User: The target is a glutaredoxin domain-containing protein from Alphaproteobacteria, and the binder is a nanobody.

Target: MGVEIYTKDSCMFCKKAKEMFQENGIPYQEHDVSTVAKFKAMQDRITGAKTVPQIIIDGHLIGGFEVLDAHKEAIFAKLKKTRASG

Starting nanobody: QVQLVESGGGLVQSGDSLRLSCTASGRISSFDFLGWYRQAPGKRRELVADINSDGMLYYADSVKGRFTISRDNTKDTVYLQMNSLKPEDTAVYYCNAVSLEPYRTYWGKGTQVTVSS

This is the structural model for those sequences.
């Protein structure tokens, strides 16, 4: 399992989220949803998603940037711990 | 599956106090973070207050000194005591719970708080 981030090209919070994962050395898969069709496909997989970014960790939805930012220290500490042992 | 139900919102005057409650259908001691967010019309939802599993507290600068988050694990309930309310505090307030193992996020449906001048 890994980290997945749904993003759009001109999305400031998407850039900030990616920078957080990069600065912490955590690899992630990016899903660009800048087209209407791709955004709709994201909504089919993530019920209720209305904005980007949407962040999935180990197959589970964490949510958007506000949740990531609010809990970033705990989230990245756990990610680094699980990555280090594996 | 956990459900979160907020109560205690209402219409009050500037300077009044309100206490919000959020009751969970499961054990709140199992979450890594319990918190309150709020969303005013036309604004983004913002974190207001948060308590982690270690008991560490966070407050947004705009509410620091006026709001207090607490929890009662025996009642599976999280509280937000809101004192010295201002019109700027008018918003829908949402209860939020986050676990990190597995990663899960839960939201309540929200309770309206309206502060008139």
């Amino acid at each position: 399992m890994g980290v997945e981030i749904y993003t759009k090209d001109s999305c400031m919070f998407c850039k900030k989220a990616k920078e957080m994962f990069q600065e912490n050395g955590i690899p992630y898969q990016e899903h660009d949803v800048s087209t209407v069709a791709k955004f709709k496909a994201m909504q089919d997989r993530i019920t209720g998603a209305k904005t980007v970014p949407q962040i999935i960790i180990d197959g589970h939805l964490i949510g958007g940037f506000e949740v990531l930012d609010a809990h970033k220290e705990a989230i990245f500490a756990k990610l680094k711990k699980t990555r280090a042992s594996g | 599956q956990v459900q979160l139900v907020e109560s205690g919102g209402g219409l009050v005057q500037s300077g009044d106090s309100l206490r919000l409650s959020c009751t969970a259908s499961g054990r709140i001691s199992s979450f890594d973070f319990l918190g309150w967010y709020r969303q005013a019309p036309g604004k983004r939802r913002e974190l207001v207050a948060d308590i982690n599993s270690d008991g560490m507290l966070y407050y947004a600068d705009s509410v620091k000194g006026r709001f207090t988050i607490s929890r009662d694990n025996t009642k599976d309930t999280v509280y937000l005591q809101m004192n010295s309310l201002k019109p700027e505090d008018t918003a829908v307030y949402y209860c939020n719970a986050v676990s990190l193992e597995p990663y899960r996020t839960y939201w309540g449906k929200g309770t309206q708080v309206t502060v008139s001048s």

How does this design sit on the target?

Advisor: It uses both loops and framework, numbered here sequentially rather than by an antibody scheme. In CDR3, Y103 lies against target I57, H60, I62 and K78. Binder L100 touches target A74, E101 forms a salt bridge with target K78, P102 meets target H60, and T105 hydrogen-bonds to the backbone of target I62. In CDR1, F33 rests on target H71 and A74.

From the framework, Y37 touches target E66, R45 forms a salt bridge with that same glutamate, and R44 and W107 meet target F13 and V67, respectively. The structures are modeled, so every effect on binding is a prediction, not a measurement.

User: What does Y103→Q do to the binder?

Advisor: The predicted effect is negative. The tyrosine covers a largely nonpolar patch around target I57 and I62, which a polar glutamine probably suits less well. The mutant has no reliable pose, so its contacts are unknown.

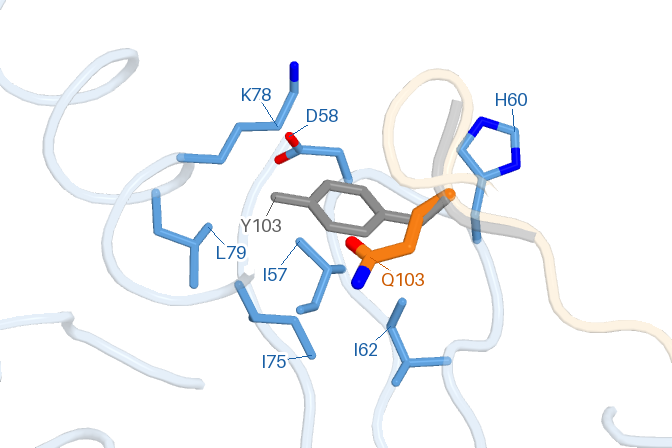
Y103→Q laid onto the earlier pose near target I57, H60, I62 and K78, with the old side chain gray, the new one orange and target residues blue. Here and below, any dashes link polar atoms that lie close in one sampled model; the text goes by what most predictions agree on, which may be fewer bonds.

User: What about F33→E with T105→I?

Advisor: This mutant ranks lower than the starting design. It replaces the ring on target H71 and A74 with a charge and removes the hydroxyl that bonds to the target I62 backbone. Either change could be responsible, and the mutant cannot be placed with confidence.

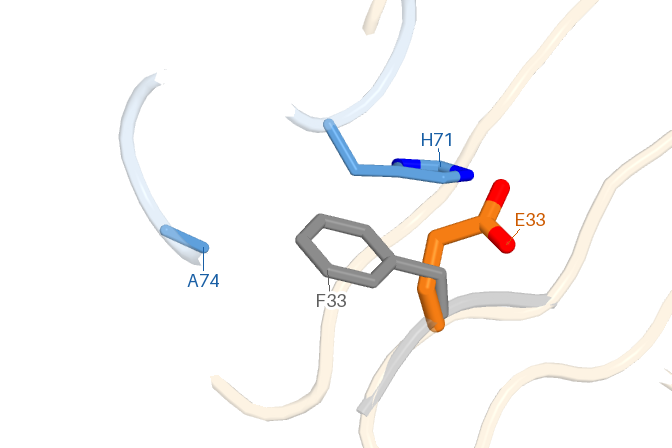
F33→E laid onto the earlier pose beside target H71 and A74.

User: And Y103→T?

Advisor: It scores below the starting design, which remains the parent sequence. Threonine is probably too short to span target I57, I62 and K78 as the ring does, though there is no dependable pose to confirm this.

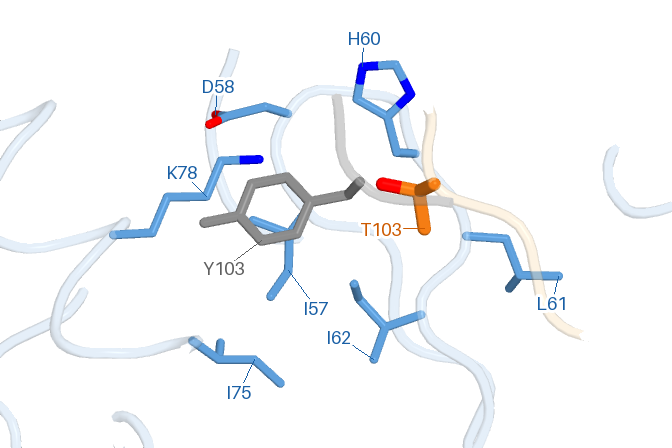
Y103→T with target I57, H60, I62 and K78.

User: How does Y58→R in CDR2 fare?

Advisor: It brings a predicted gain and enters the parent sequence. Tyrosine has no steady contact here, whereas arginine hydrogen-bonds to the backbone of A70 in a target helix. Its long side chain, tipped with hydrogen-bond donors, seems suited to reaching a backbone carbonyl.

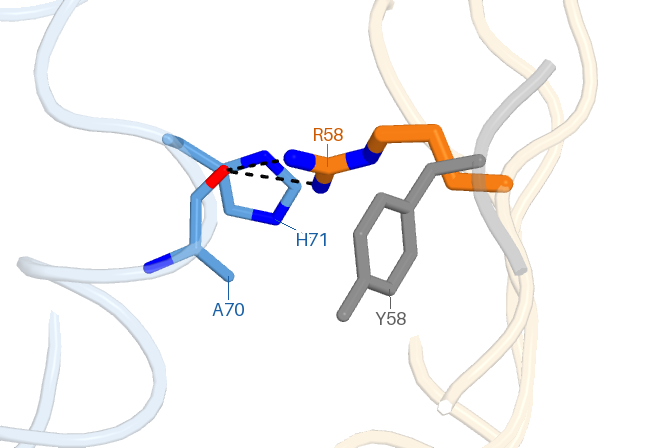
Y58→R beside target A70 and H71.

User: What if that position then takes R58→I?

Advisor: The mutant is inferior by the score, so R58 stays. Isoleucine only grazes target A70, and its side chain cannot hydrogen-bond. New packing of binder Y37 on target V67 and binder T105 on target I62 apparently does not compensate.

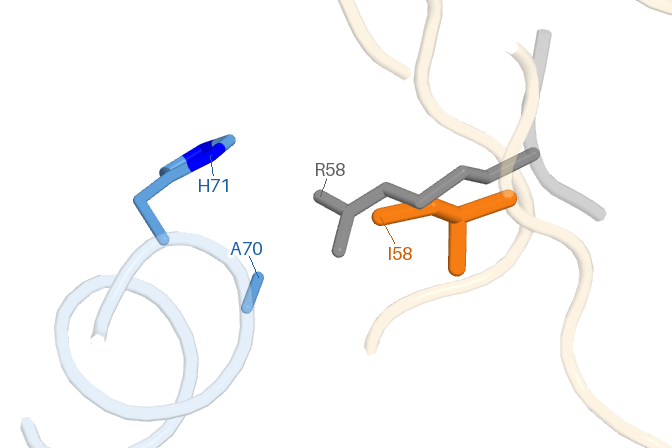
R58→I beside target A70 and H71.

User: What happens with R58→E and L100→W together?

Advisor: There is a large predicted loss. Glutamate cannot donate arginine's hydrogen bond to target A70, and tryptophan may be too bulky for leucine's place against target A74. No trustworthy pose emerges, and the two effects cannot be separated.

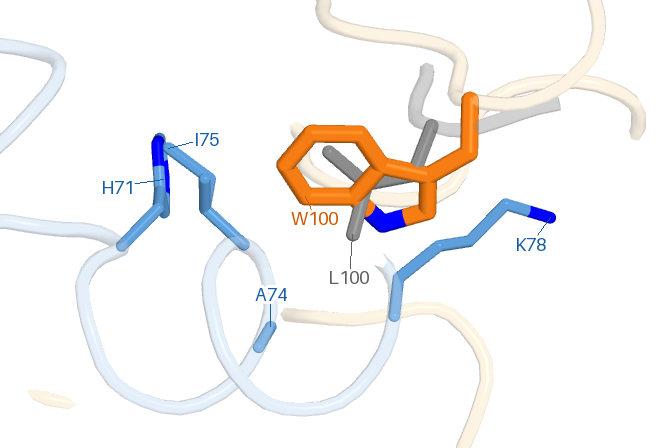
L100→W among target H71, A74, I75 and K78.

User: And L57→P with Y103→F?

Advisor: The pair ranks higher, and both changes are carried forward. Binder position 57, in CDR2, has no steady contact before or after. At binder 103, phenylalanine gives up tyrosine's packing and backbone hydrogen bond with target H60, keeps target I57, I62 and K78, and adds I75 and L79. Binder R104 also settles against target H60, and T105 against target I62. Without its hydroxyl, the ring plausibly fits this nonpolar patch better, although the proline may contribute too.

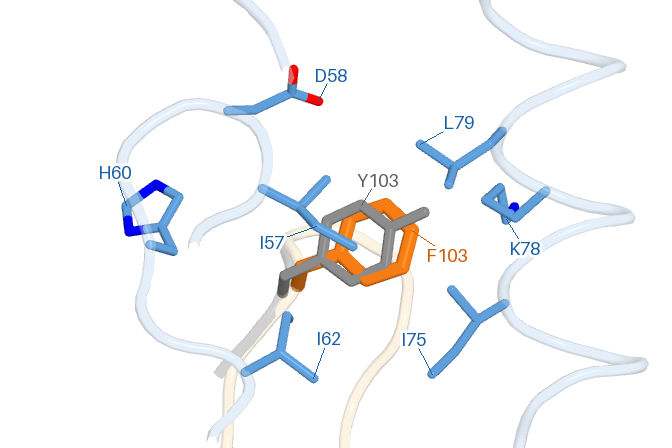
Y103→F among target I57, I62, I75, K78 and L79.

User: What does F33→H do in CDR1?

Advisor: It scores below the parent sequence. Histidine keeps the contact with target H71 but loses A74, suggesting that a smaller, more polar ring covers this helix less well.

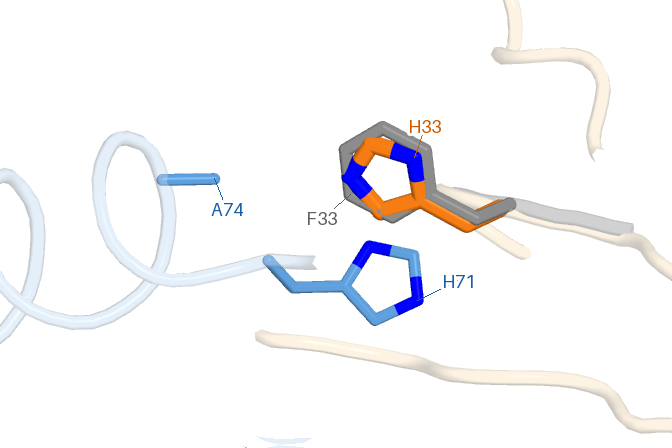
F33→H beside target H71 and A74.

User: How about E101→Q?

Advisor: The predicted effect is neutral, and E101 stays. The salt bridge to target K78 becomes a hydrogen bond, so an uncharged polar partner appears to serve this lysine about equally well.

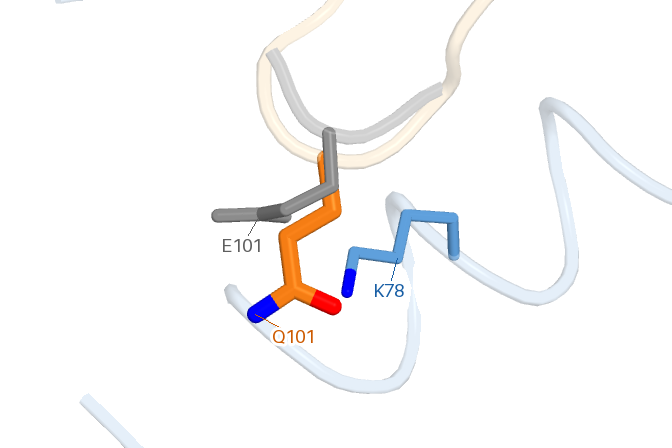
E101→Q beside target K78.

User: And S30→D?

Advisor: It ranks about level with the parent sequence and is not kept. Neither residue at this CDR1 position makes steady contact with the target, which probably explains why the added charge matters little.

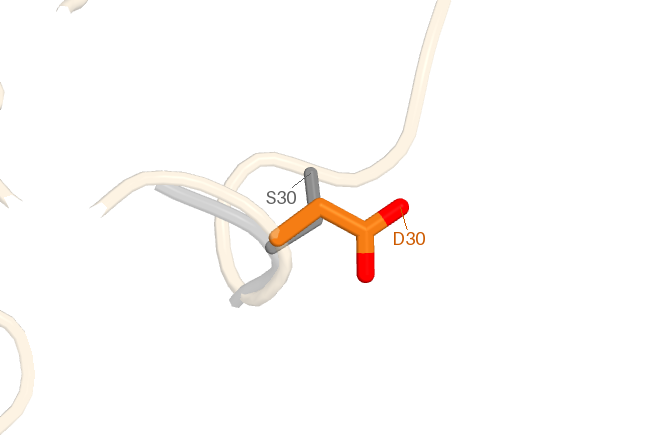
S30→D, with no target residue close enough to be drawn.

User: What comes of F103→Y with R104→K?

Advisor: The result is a predicted loss. Tyrosine regains the backbone hydrogen bond to target H60 but gives up target I75 and L79. Lysine loses arginine's packing and hydrogen bond with H60. This fits a preference for a nonpolar ring at binder 103, but either change could account for the drop.

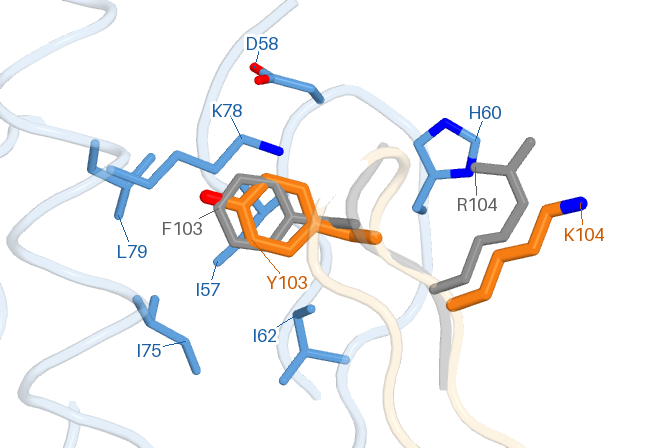
F103→Y and R104→K near target I57, H60, I75 and L79.

User: How does F33→I compare?

Advisor: It ranks lower, so F33 stays. Like histidine, isoleucine touches target H71 but misses A74, and a new hydrogen bond from binder Y37 to target H71 does not offset the change. Being nonpolar seems insufficient here without the reach of phenylalanine's ring.

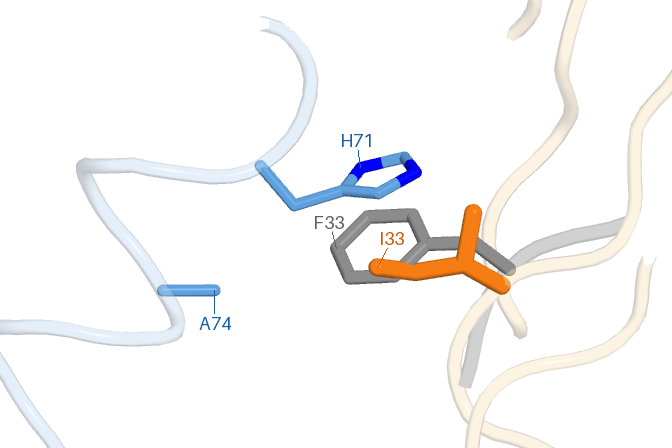
F33→I beside target H71 and A74.

User: What about R104→L?

Advisor: The score is essentially unchanged, and the parent sequence keeps R104. Leucine still lies against target H60 but lacks the hydrogen bond, which suggests that packing supplies much of what arginine offers here.

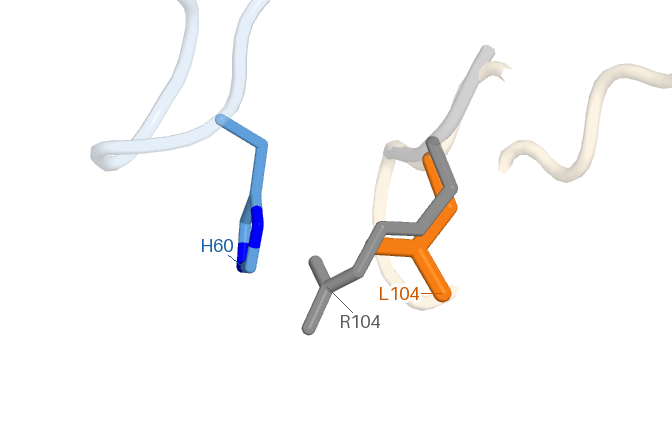
R104→L beside target H60.

User: And E101→D with P102→I?

Advisor: This mutant is superior by the score and becomes the parent sequence. The shorter aspartate preserves the salt bridge to target K78. Isoleucine brushes target I57 and H60, where proline by now has no steady contact. However, binder F103 loses its packing on target I62 and I75, and R104 its hydrogen bond to target H60. The contacts do not readily explain the gain, and neither change can be credited alone.

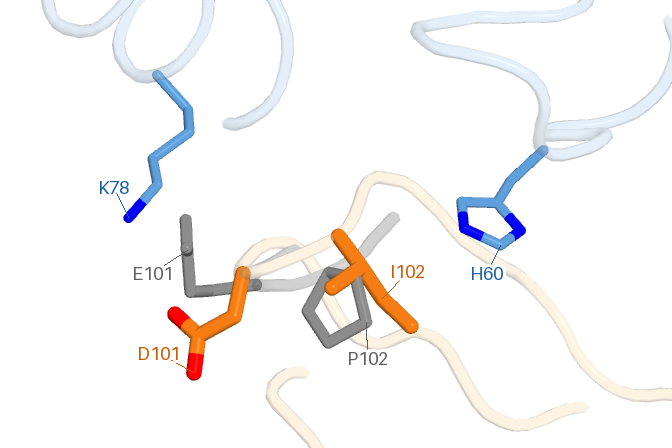
E101→D and P102→I near target H60 and K78.

User: What does L100→A do?

Advisor: The predicted effect is strongly negative. Alanine still touches target A74, while binder V98 gains contact with target H71 and F103 with target I62, so the contacts alone do not explain the drop. Leucine's larger side chain may bury more of the helix surface or support the shape of CDR3.

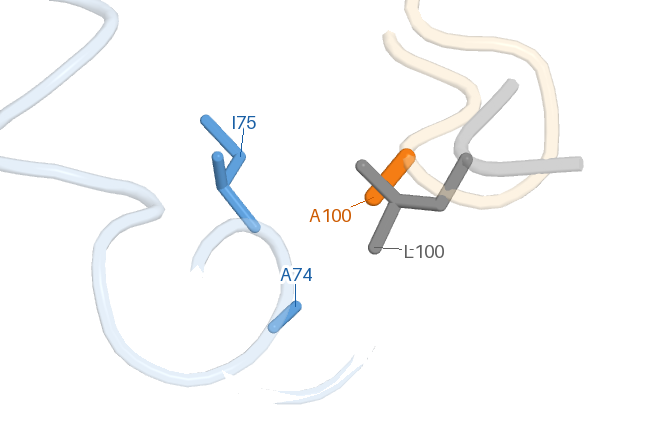
L100→A beside target A74 and I75.

User: How does R104→H fare?

Advisor: It scores above the parent sequence and is adopted. Arginine at this stage only rests against target H60, whereas histidine both packs and hydrogen-bonds there. Binder I102 now lies against H60 as well. A compact ring may hold its polar atoms in place more easily than a long, flexible chain.

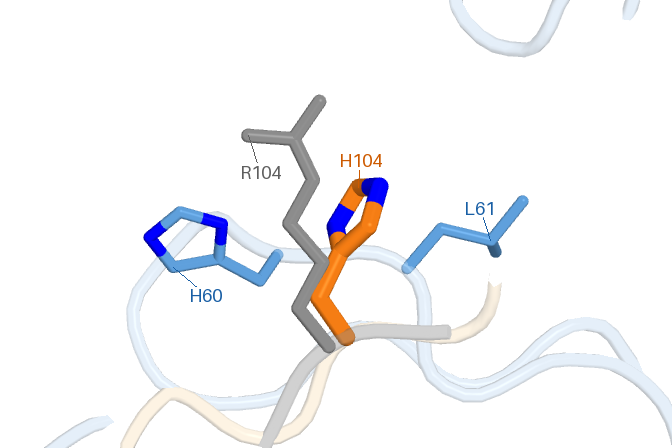
R104→H beside target H60 and L61.

User: What about T105→S?

Advisor: The predicted effect is positive, and S105 joins the parent sequence. Serine keeps both the backbone-to-backbone hydrogen bond with target L61 and the bond to the backbone of target I62. Threonine's packing on I62 disappears, as does a hydrogen bond that binder R58 makes to target H71 in the preceding design. No new contact explains the gain, though dropping the methyl group might ease the fit along this strand.

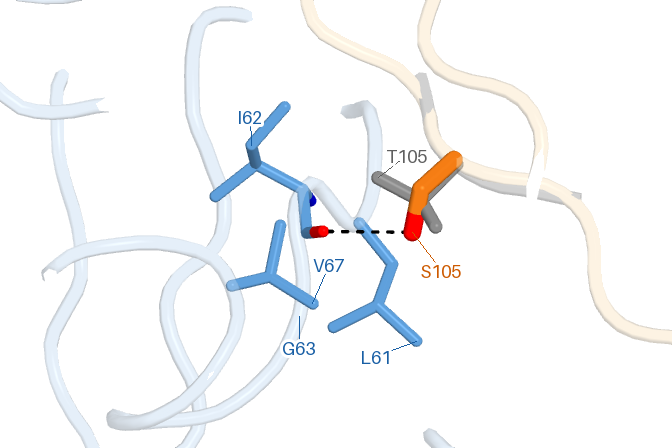
T105→S near target L61, I62, G63 and V67.

User: And L100→E with H104→W?

Advisor: The mutant ranks far lower than the parent sequence. Leucine here covers target A74 and I75, while glutamate keeps A74, loses I75 and hydrogen-bonds to target H71. Tryptophan stays against target H60 without histidine's hydrogen bond.

Elsewhere, binder F33 loses target A74, and D101 trades its salt bridge with target K78 for a backbone hydrogen bond, although V98 and F103 gain packing on target H71 and I75, respectively. A charge on a nonpolar helix face is a plausible cost, but the tryptophan may share the blame.

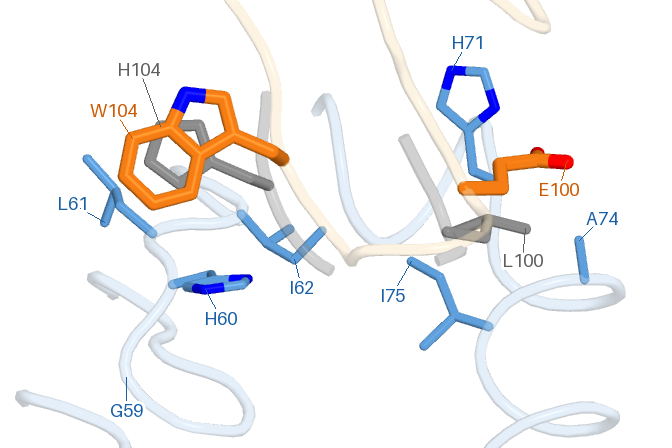
L100→E and H104→W near target H60, H71, A74 and I75.

User: Which design is best overall?

Advisor: The one carrying L57→P, Y58→R, E101→D, P102→I, Y103→F, R104→H and T105→S. It ranks far higher than the starting design, and its interface is predicted with confidence.

Final nanobody: QVQLVESGGGLVQSGDSLRLSCTASGRISSFDFLGWYRQAPGKRRELVADINSDGMPRYADSVKGRFTISRDNTKDTVYLQMNSLKPEDTAVYYCNAVSLDIFHSYWGKGTQVTVSS

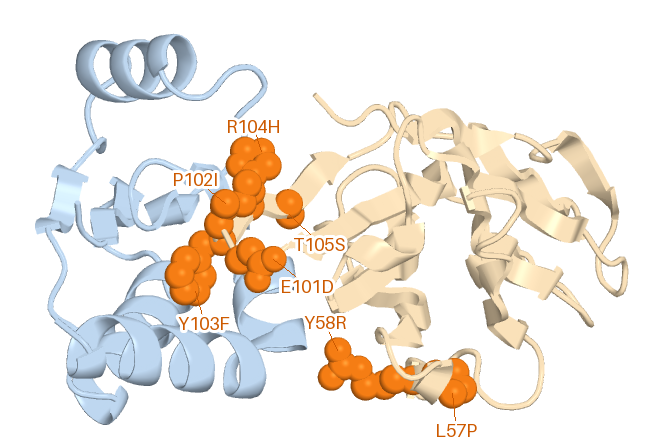
The final complex, with the target pale blue, the binder pale orange and side chains that differ from the start as orange spheres.

User: So what does this target want from a binder?

Advisor: The predictions favor nonpolar side chains of the right shape: F33 on target H71 and A74, L100 on target A74 and I75, and F103 among target I57, K78 and L79.

Around these, they favor well-placed polar groups. Binder R58 reaches the backbone of target A70, and a small S105 bonds along target L61 and I62. Binder H104 packs and bonds with target H60, with I102 alongside. Target K78 takes an acidic partner at binder 101, though glutamine does about as well as glutamate. Framework Y37, R44, R45 and W107 cover target F13, E66 and V67, but no mutant tests them.

The predictions argue against small or polar replacements for the ring at binder 103, histidine or isoleucine at 33, and losing the hydrogen-bond donor at 58. They most strongly favor keeping L100: alanine alone brings a large predicted loss, as do the paired changes that put tryptophan or glutamate there.